Minibinder variants against a ferritin-like domain-containing protein

Target, ferritin-like domain-containing protein: MNRSDQVTPLTAAPTDEMARLGEKLSTPAAVSRRRVLVAGGVATMRAALAACTSSKSSKKSSAAPSAGVSGASHSPSSSGGSGASGGGDLAVATLAAGLEVLAVGTYKAALDAAVAGKLGPVPPAVAEYVKTAMAQHQVHLDMLNKAIKGGGQPEVTTPNAALKATVDAAFGKVKDIAGAAGLALMLEEIAAQTYLKAIPTLTEKATIMLASQIFIIDQQHQAILRYALGMYPVPEVFVKTDKAVAS

Starting minibinder: SVEEFVEAVRERLRELGIDPDEFTDNQLRTMVEMILASSDLDVEEFREILDTLSADELRAHLQ

Predicted structure:
Amino acid sequence: MNRSDQVTPLTAAPTDEMARLGEKLSTPAAVSRRRVLVAGGVATMRAALAACTSSKSSKKSSAAPSAGVSGASHSPSSSGGSGASGGGDLAVATLAAGLEVLAVGTYKAALDAAVAGKLGPVPPAVAEYVKTAMAQHQVHLDMLNKAIKGGGQPEVTTPNAALKATVDAAFGKVKDIAGAAGLALMLEEIAAQTYLKAIPTLTEKATIMLASQIFIIDQQHQAILRYALGMYPVPEVFVKTDKAVAS
Amino acid sequence: SVEEFVEAVRERLRELGIDPDEFTDNQLRTMVEMILASSDLDVEEFREILDTLSADELRAHLQ
């Protein structure tokens, strides 16, 4: 079932400007969706990123948050390094790590350009999303590299070579935050679809879990980016794999 | 249109001595979509981006 109504605004913070933008977005927008919808998405992303910025204060809270997350360190090594099946999983981890290096670098370039004033107006909530996404992709890379090293292979420190030149050339044409968000959205789509395509081929339970967790987060990044761009945030009933990096 | 940009990729491949039929329409379209995601480009600006890519870089992206 394809969605035929393409604009569904999130009714988050009840500011007057959010309400007005919600009304405008409930009618089909034609061209220049990127311009208008970035403004609407900015307000919505501000509310979402405000929740993320609240979590940043945890450095002083020293509260006992859910401790179970810090206890997960034991799962990666318990898979026992079955070499032959681990070899295929390591190739996937290596490919994925190259995409994570590329994502970190691209979000960093977007953040640097925003700080330098090169993207025009950048709302604080969008800047916080960019920082958050960059940090999350760095953690994804670190975990993939832990698995790669554990499997006897060198860490991946260079971006995916197949995409790097094109991403740099496309980034050179970015003139505003909407252009940066559009490029980030495409990279998140490619990465998520690469993870989804790879997951059925994986054999180690730890690798399957890690790839699945990252895939879910990359889909969430897409939803935020789509909403910020004024697109419907969840356009597909099933995630496709036609944009996955080819092996 | 997307087809206009896809044809620009095919033309660039031919200029570089690469047979465009080595790649599927989906591979070509995905590259077009990545480049167009960054800004509102006309086809001439899109060709300028393609001109910055070497044959090896272009082939690597499409594979």

All structures and binding outcomes here are computational predictions, and none has been measured.

1. Binder N26, in helix 2, hydrogen-bonds to the backbone of target D242. How does N26K fare? Result: It scores below the starting design, which remains the incumbent. The variant cannot be placed reliably on the target. A long, charged lysine probably cannot reproduce the bond made by the short amide.

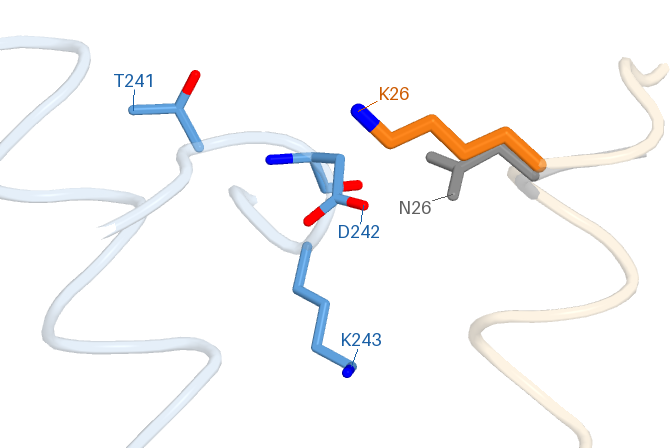
N26K overlaid on the earlier pose, with the old side chain gray, the new one orange and target T241, D242 and K243 blue. Throughout, dashed lines are the polar contacts of just the one model drawn; the description keeps to bonds found in a majority of the models.

2. Binder A37, in helix 2, rests against target G182. What does A37D do? Result: Computed binding goes down, and A37 stays. No dependable pose emerges. Glycine lets a helix approach closely, which may leave little room for a larger side chain, especially a charged one.

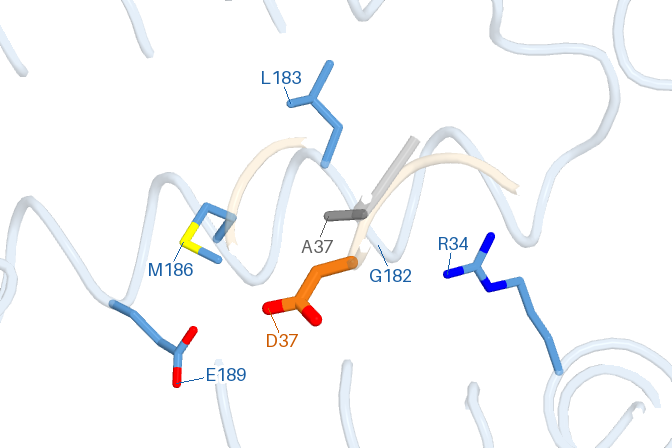
A37D overlaid on the earlier pose, near target G182, L183, M186 and E189.

3. Binder L36, in helix 2, has no consistent contact with the target. What follows from L36Q? Result: The variant comes out ahead in the prediction and becomes the incumbent. Q36 has no consistent partner either, so the contacts do not explain the gain.

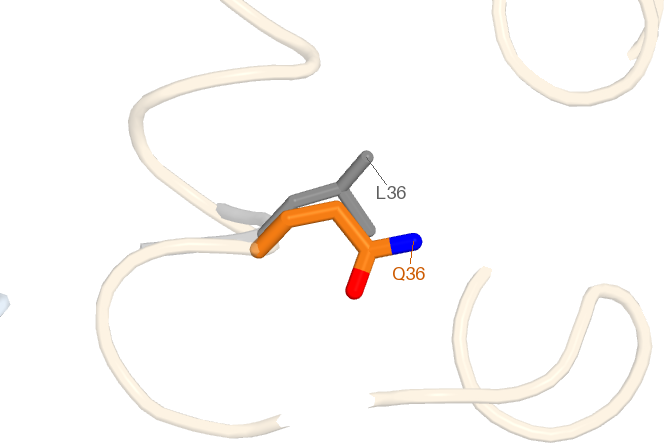
L36Q, with no target residue close enough to be drawn.

4. Binder L53, in a loop, lies against target A165. How does L53M compare with the incumbent? Result: It is far inferior by the score and is dropped. Its placement on the target is uncertain. Methionine is also hydrophobic, so leucine's branched shape may be what matters, perhaps in supporting the binder's own fold.

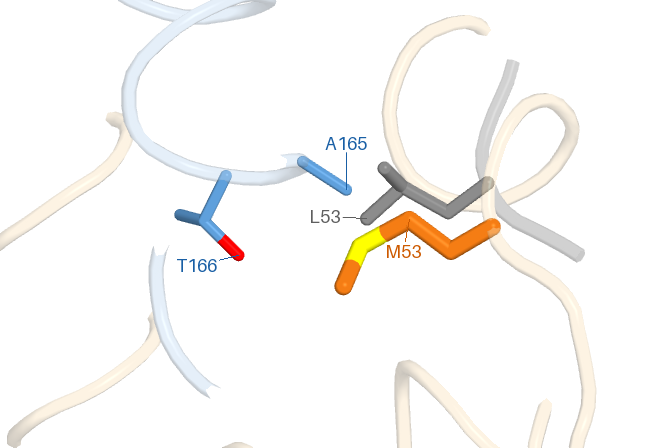
L53M beside target A165 and T166.

5. What if the same binder leucine, against target A165, takes the polar mutation L53N? Result: Computed binding goes down sharply, and L53 is kept. Again there is no trustworthy pose. With both a flexible hydrophobic residue and a small amide far behind, the position seems to need leucine's shape and hydrophobicity together.

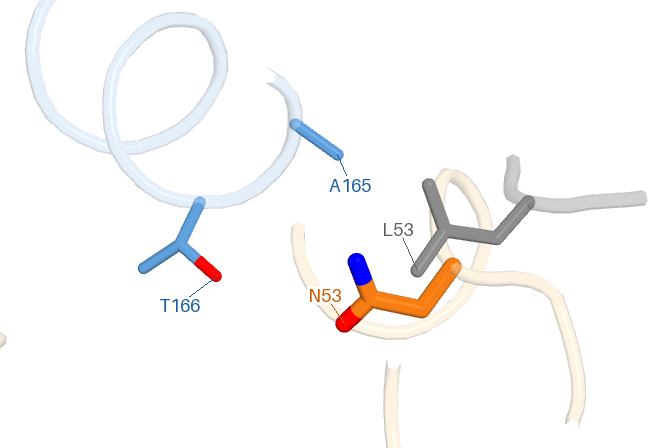
L53N beside target A165 and T166.

6. Binder I49, in helix 3, touches target K173, and in the starting model also A169. What is the effect of I49F? Result: The modelled interface improves, and F49 is carried forward. The ring lies against target A169 and K173, and the pose shifts. Binder E33, M34 and I35 gain contacts with target M186, L183 and A169, respectively. Binder E48 loses its salt bridge to target K173, while binder L53 and E57 leave target A165. The benefit plausibly comes from seating helix 2 better on the hydrophobic surface.

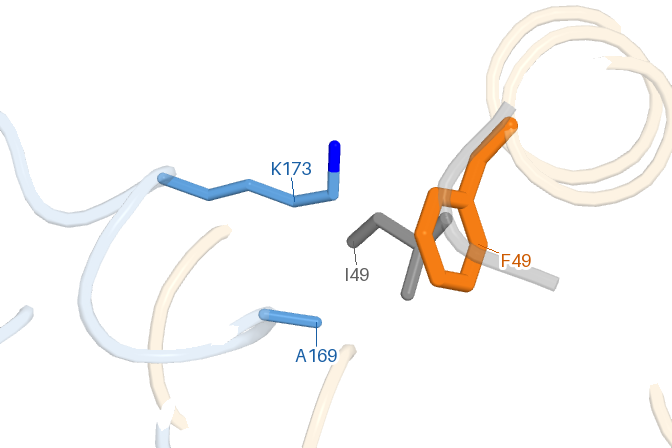
I49F with target A169 and K173.

7. Binder S38, in helix 2, touches target A170 and hydrogen-bonds to its backbone. Where does S38A rank? Result: It scores above the incumbent and replaces it. A38 keeps the contact with target A170 without the hydrogen bond. A methyl group may suit this spot better than a hydroxyl, which must shed water to be buried.

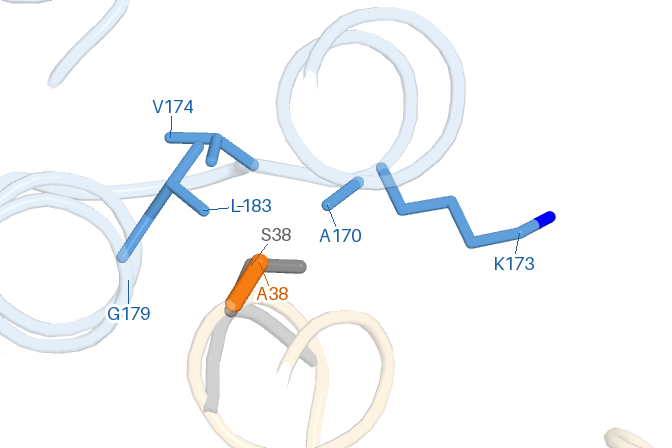
S38A among target A170, K173, V174, G179 and L183.

8. Binder Q36, in helix 2, now just grazes target R34. What happens when Q36L restores leucine? Result: The variant is superior by the score and becomes the incumbent, retaining F49 and A38. L36 makes no lasting target contact, so the interface offers no explanation. The opposite mutation was favored earlier, which suggests that any preference here depends on the rest of the design.

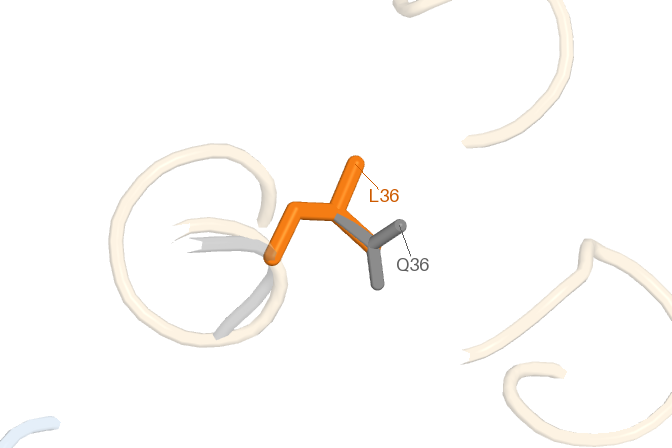
Q36L, with no target residue near enough to appear.

9. Binder H61, in helix 4, sits against target A165 and T166, forming hydrogen bonds with both the backbone and side chain of T166. How does H61W perform? Result: It comes out far behind in the prediction, so H61 stays. The model settles on no reliable pose. The bulky indole probably cannot match histidine's hydrogen-bonding geometry.

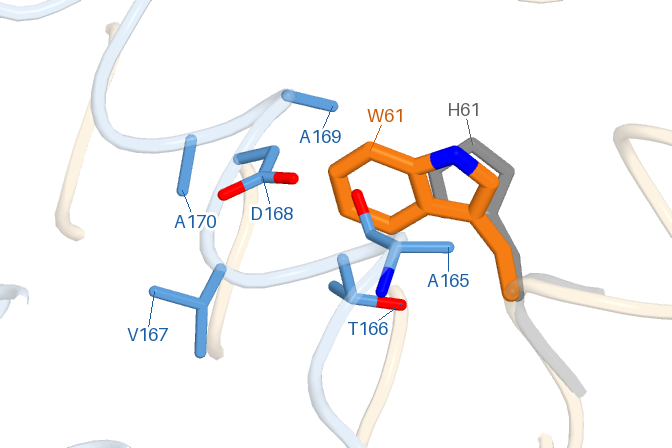
H61W overlaid on the earlier pose, with target A165 through A170.

10. Binder M34, in helix 2, nestles among target T166, V167, L183 and M186. What does M34F bring? Result: The modelled interface deteriorates greatly, and M34 is retained. F34 keeps those partners and also reaches target L187 and I190, but binder I35 loses target T166 and K173. The rigid ring may disturb its neighbor's fit where flexible methionine adapts.

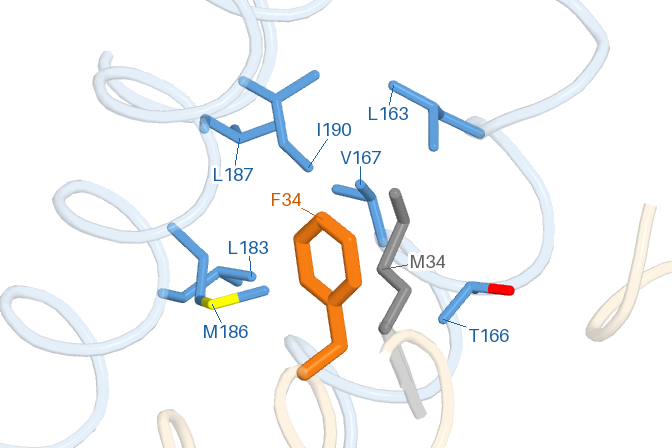
M34F among target T166, V167, L183, M186, L187 and I190.

11. Binder A37 still rests against target G182. How does the hydrophobic mutation A37V fare? Result: It scores below the incumbent and is set aside. V37 touches target M186 as well as G182. Since aspartate also fell behind here, size is the likely problem, and valine's weaker preference for helices may add to it.

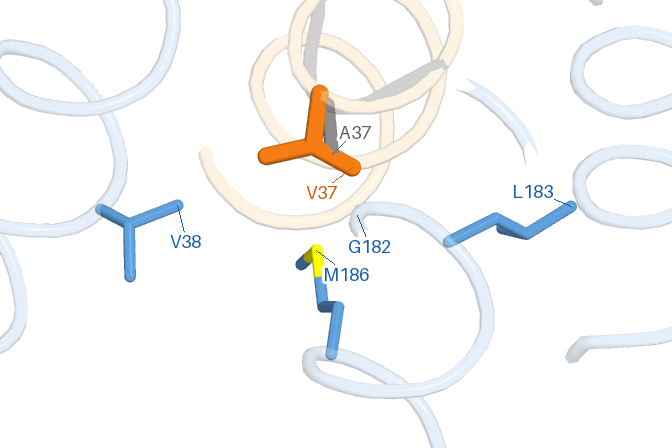
A37V with the old binder overlaid on the new pose, near target V38, G182, L183 and M186.

12. Binder A38, in helix 2, meets target A170. What comes of A38W? Result: Computed binding goes down steeply, and A38 remains. No pose can be assigned with confidence. Taken with alanine's advantage over serine, this suggests a tight, nonpolar site with no space for an indole.

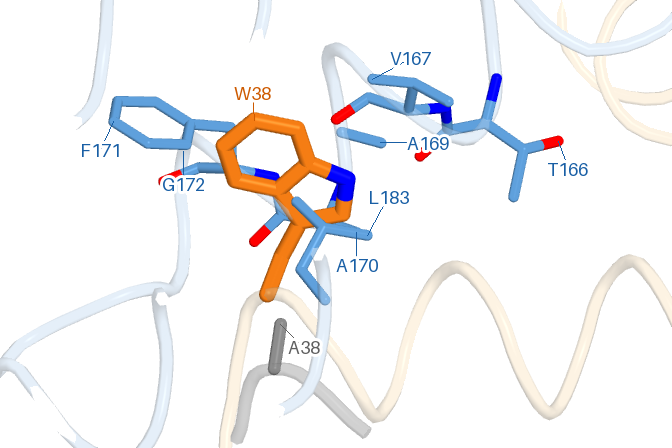
A38W overlaid on the earlier pose, near target V167, A170, F171 and L183.

13. Binder S39, in the loop after helix 2, only brushes target K173. What does S39D change? Result: The variant is inferior by the score, so S39 stays. D39 lies against target K173 and forms a salt bridge with target K175. These contacts do not account for the decline, though the cost of desolvating the charge or straining the loop might.

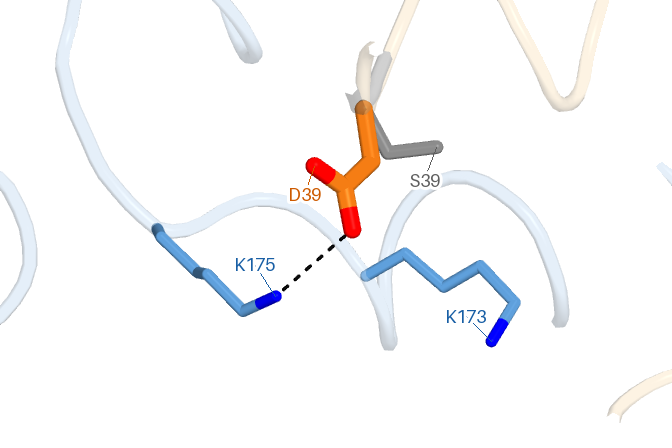
S39D with target K173 and K175.

14. Binder H61 touches target A165 and hydrogen-bonds to target T166. Where does H61F stand? Result: It scores far below the incumbent, which keeps H61. F61 contacts target A165 and A169, but of the hydrogen bonds to T166 only the one from its own backbone survives. Binder I35, L41 and F49 also lose target T166, K173 and A169, respectively. As with tryptophan, an aromatic ring alone seems unable to replace histidine's polar anchoring.

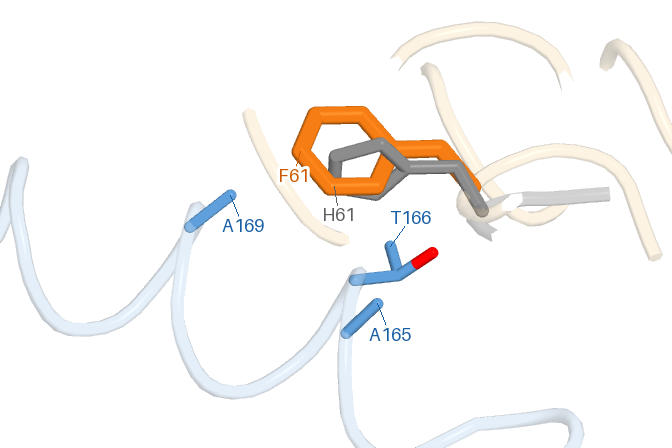
H61F with target A165, T166 and A169.

15. Binder E33, in helix 2, lies against target M186 and forms a salt bridge with target K243. What is the outcome of E33K? Result: The modelled interface deteriorates severely, and E33 is kept. The binder's position is unresolved. Reversing the charge probably turns attraction to target K243 into repulsion.

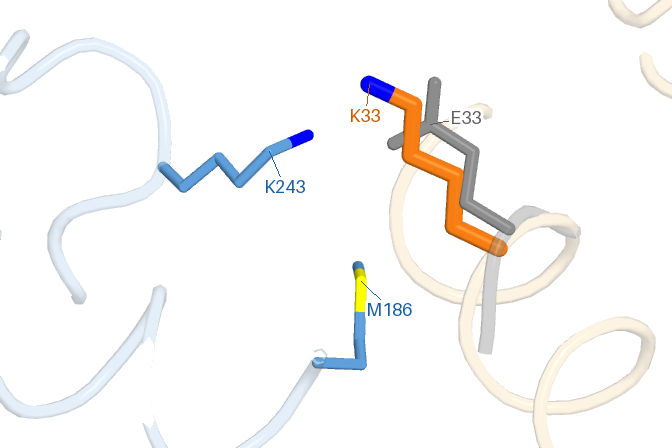
E33K overlaid on the earlier pose, with target M186 and K243.

16. What if binder E33, paired with target K243 and touching target M186, takes the neutral mutation E33N? Result: This variant comes out far behind in the prediction, leaving the incumbent unchanged. It too lacks a reliable pose. Asparagine adds no repulsion, so glutamate's negative charge and reach both plausibly matter.

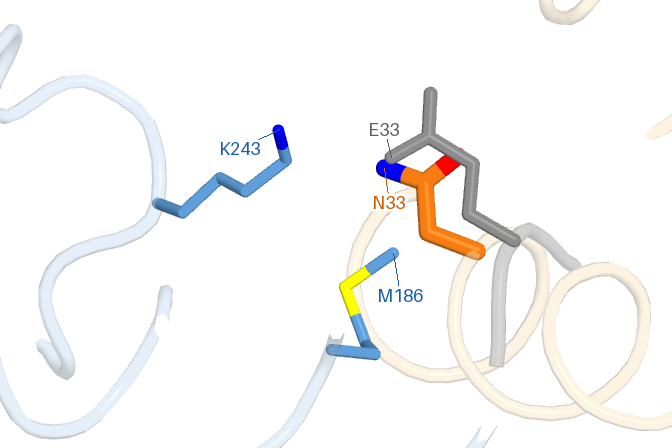
E33N with target M186 and K243.

The best design overall carries S38A and I49F, with position 36 back at leucine, and scores far above the start with a confidently predicted interface.

Final minibinder: SVEEFVEAVRERLRELGIDPDEFTDNQLRTMVEMILAASDLDVEEFREFLDTLSADELRAHLQ

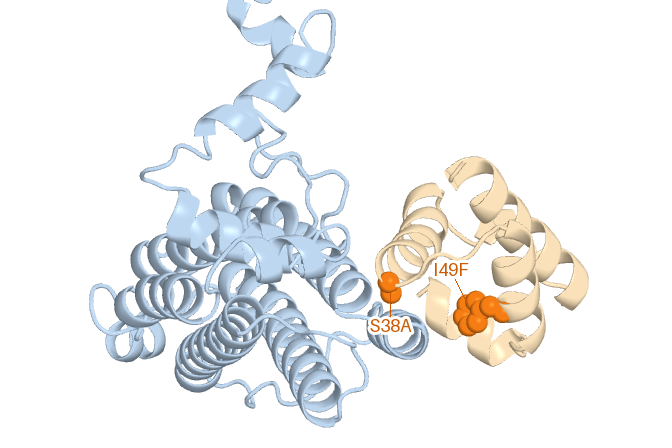
The whole final complex, with the target pale blue, the binder pale orange and the side chains changed by S38A and I49F as orange spheres.

The predictions favor a binder that lays helix 2 across the largely hydrophobic target surface formed by T166, V167, A169, A170, G182, L183 and M186. On the binder, that calls for flexible methionine at 34, hydrophobic I35 beside it, and small alanines at 37 and 38, with phenylalanine at 49 against target A169 and K173. Polar anchors complete the fit: binder E33 pairs with target K243, and binder H61 hydrogen-bonds to target T166. Binder M31, L41 and Q63 also touch the target, though like I35 they were not varied. Leucine is preferred at binder 53, although it lies outside the final interface, and position 36 shows no consistent preference.

The predictions disfavor larger side chains at binder 37 and 38, phenylalanine at 34, phenylalanine or tryptophan at 61, loss of the acid at 33, lysine at 26 and aspartate at 39. M34F, A37V and S39D each reach more of the target yet score lower, so a close fit that preserves the anchors appears to matter more than added contacts.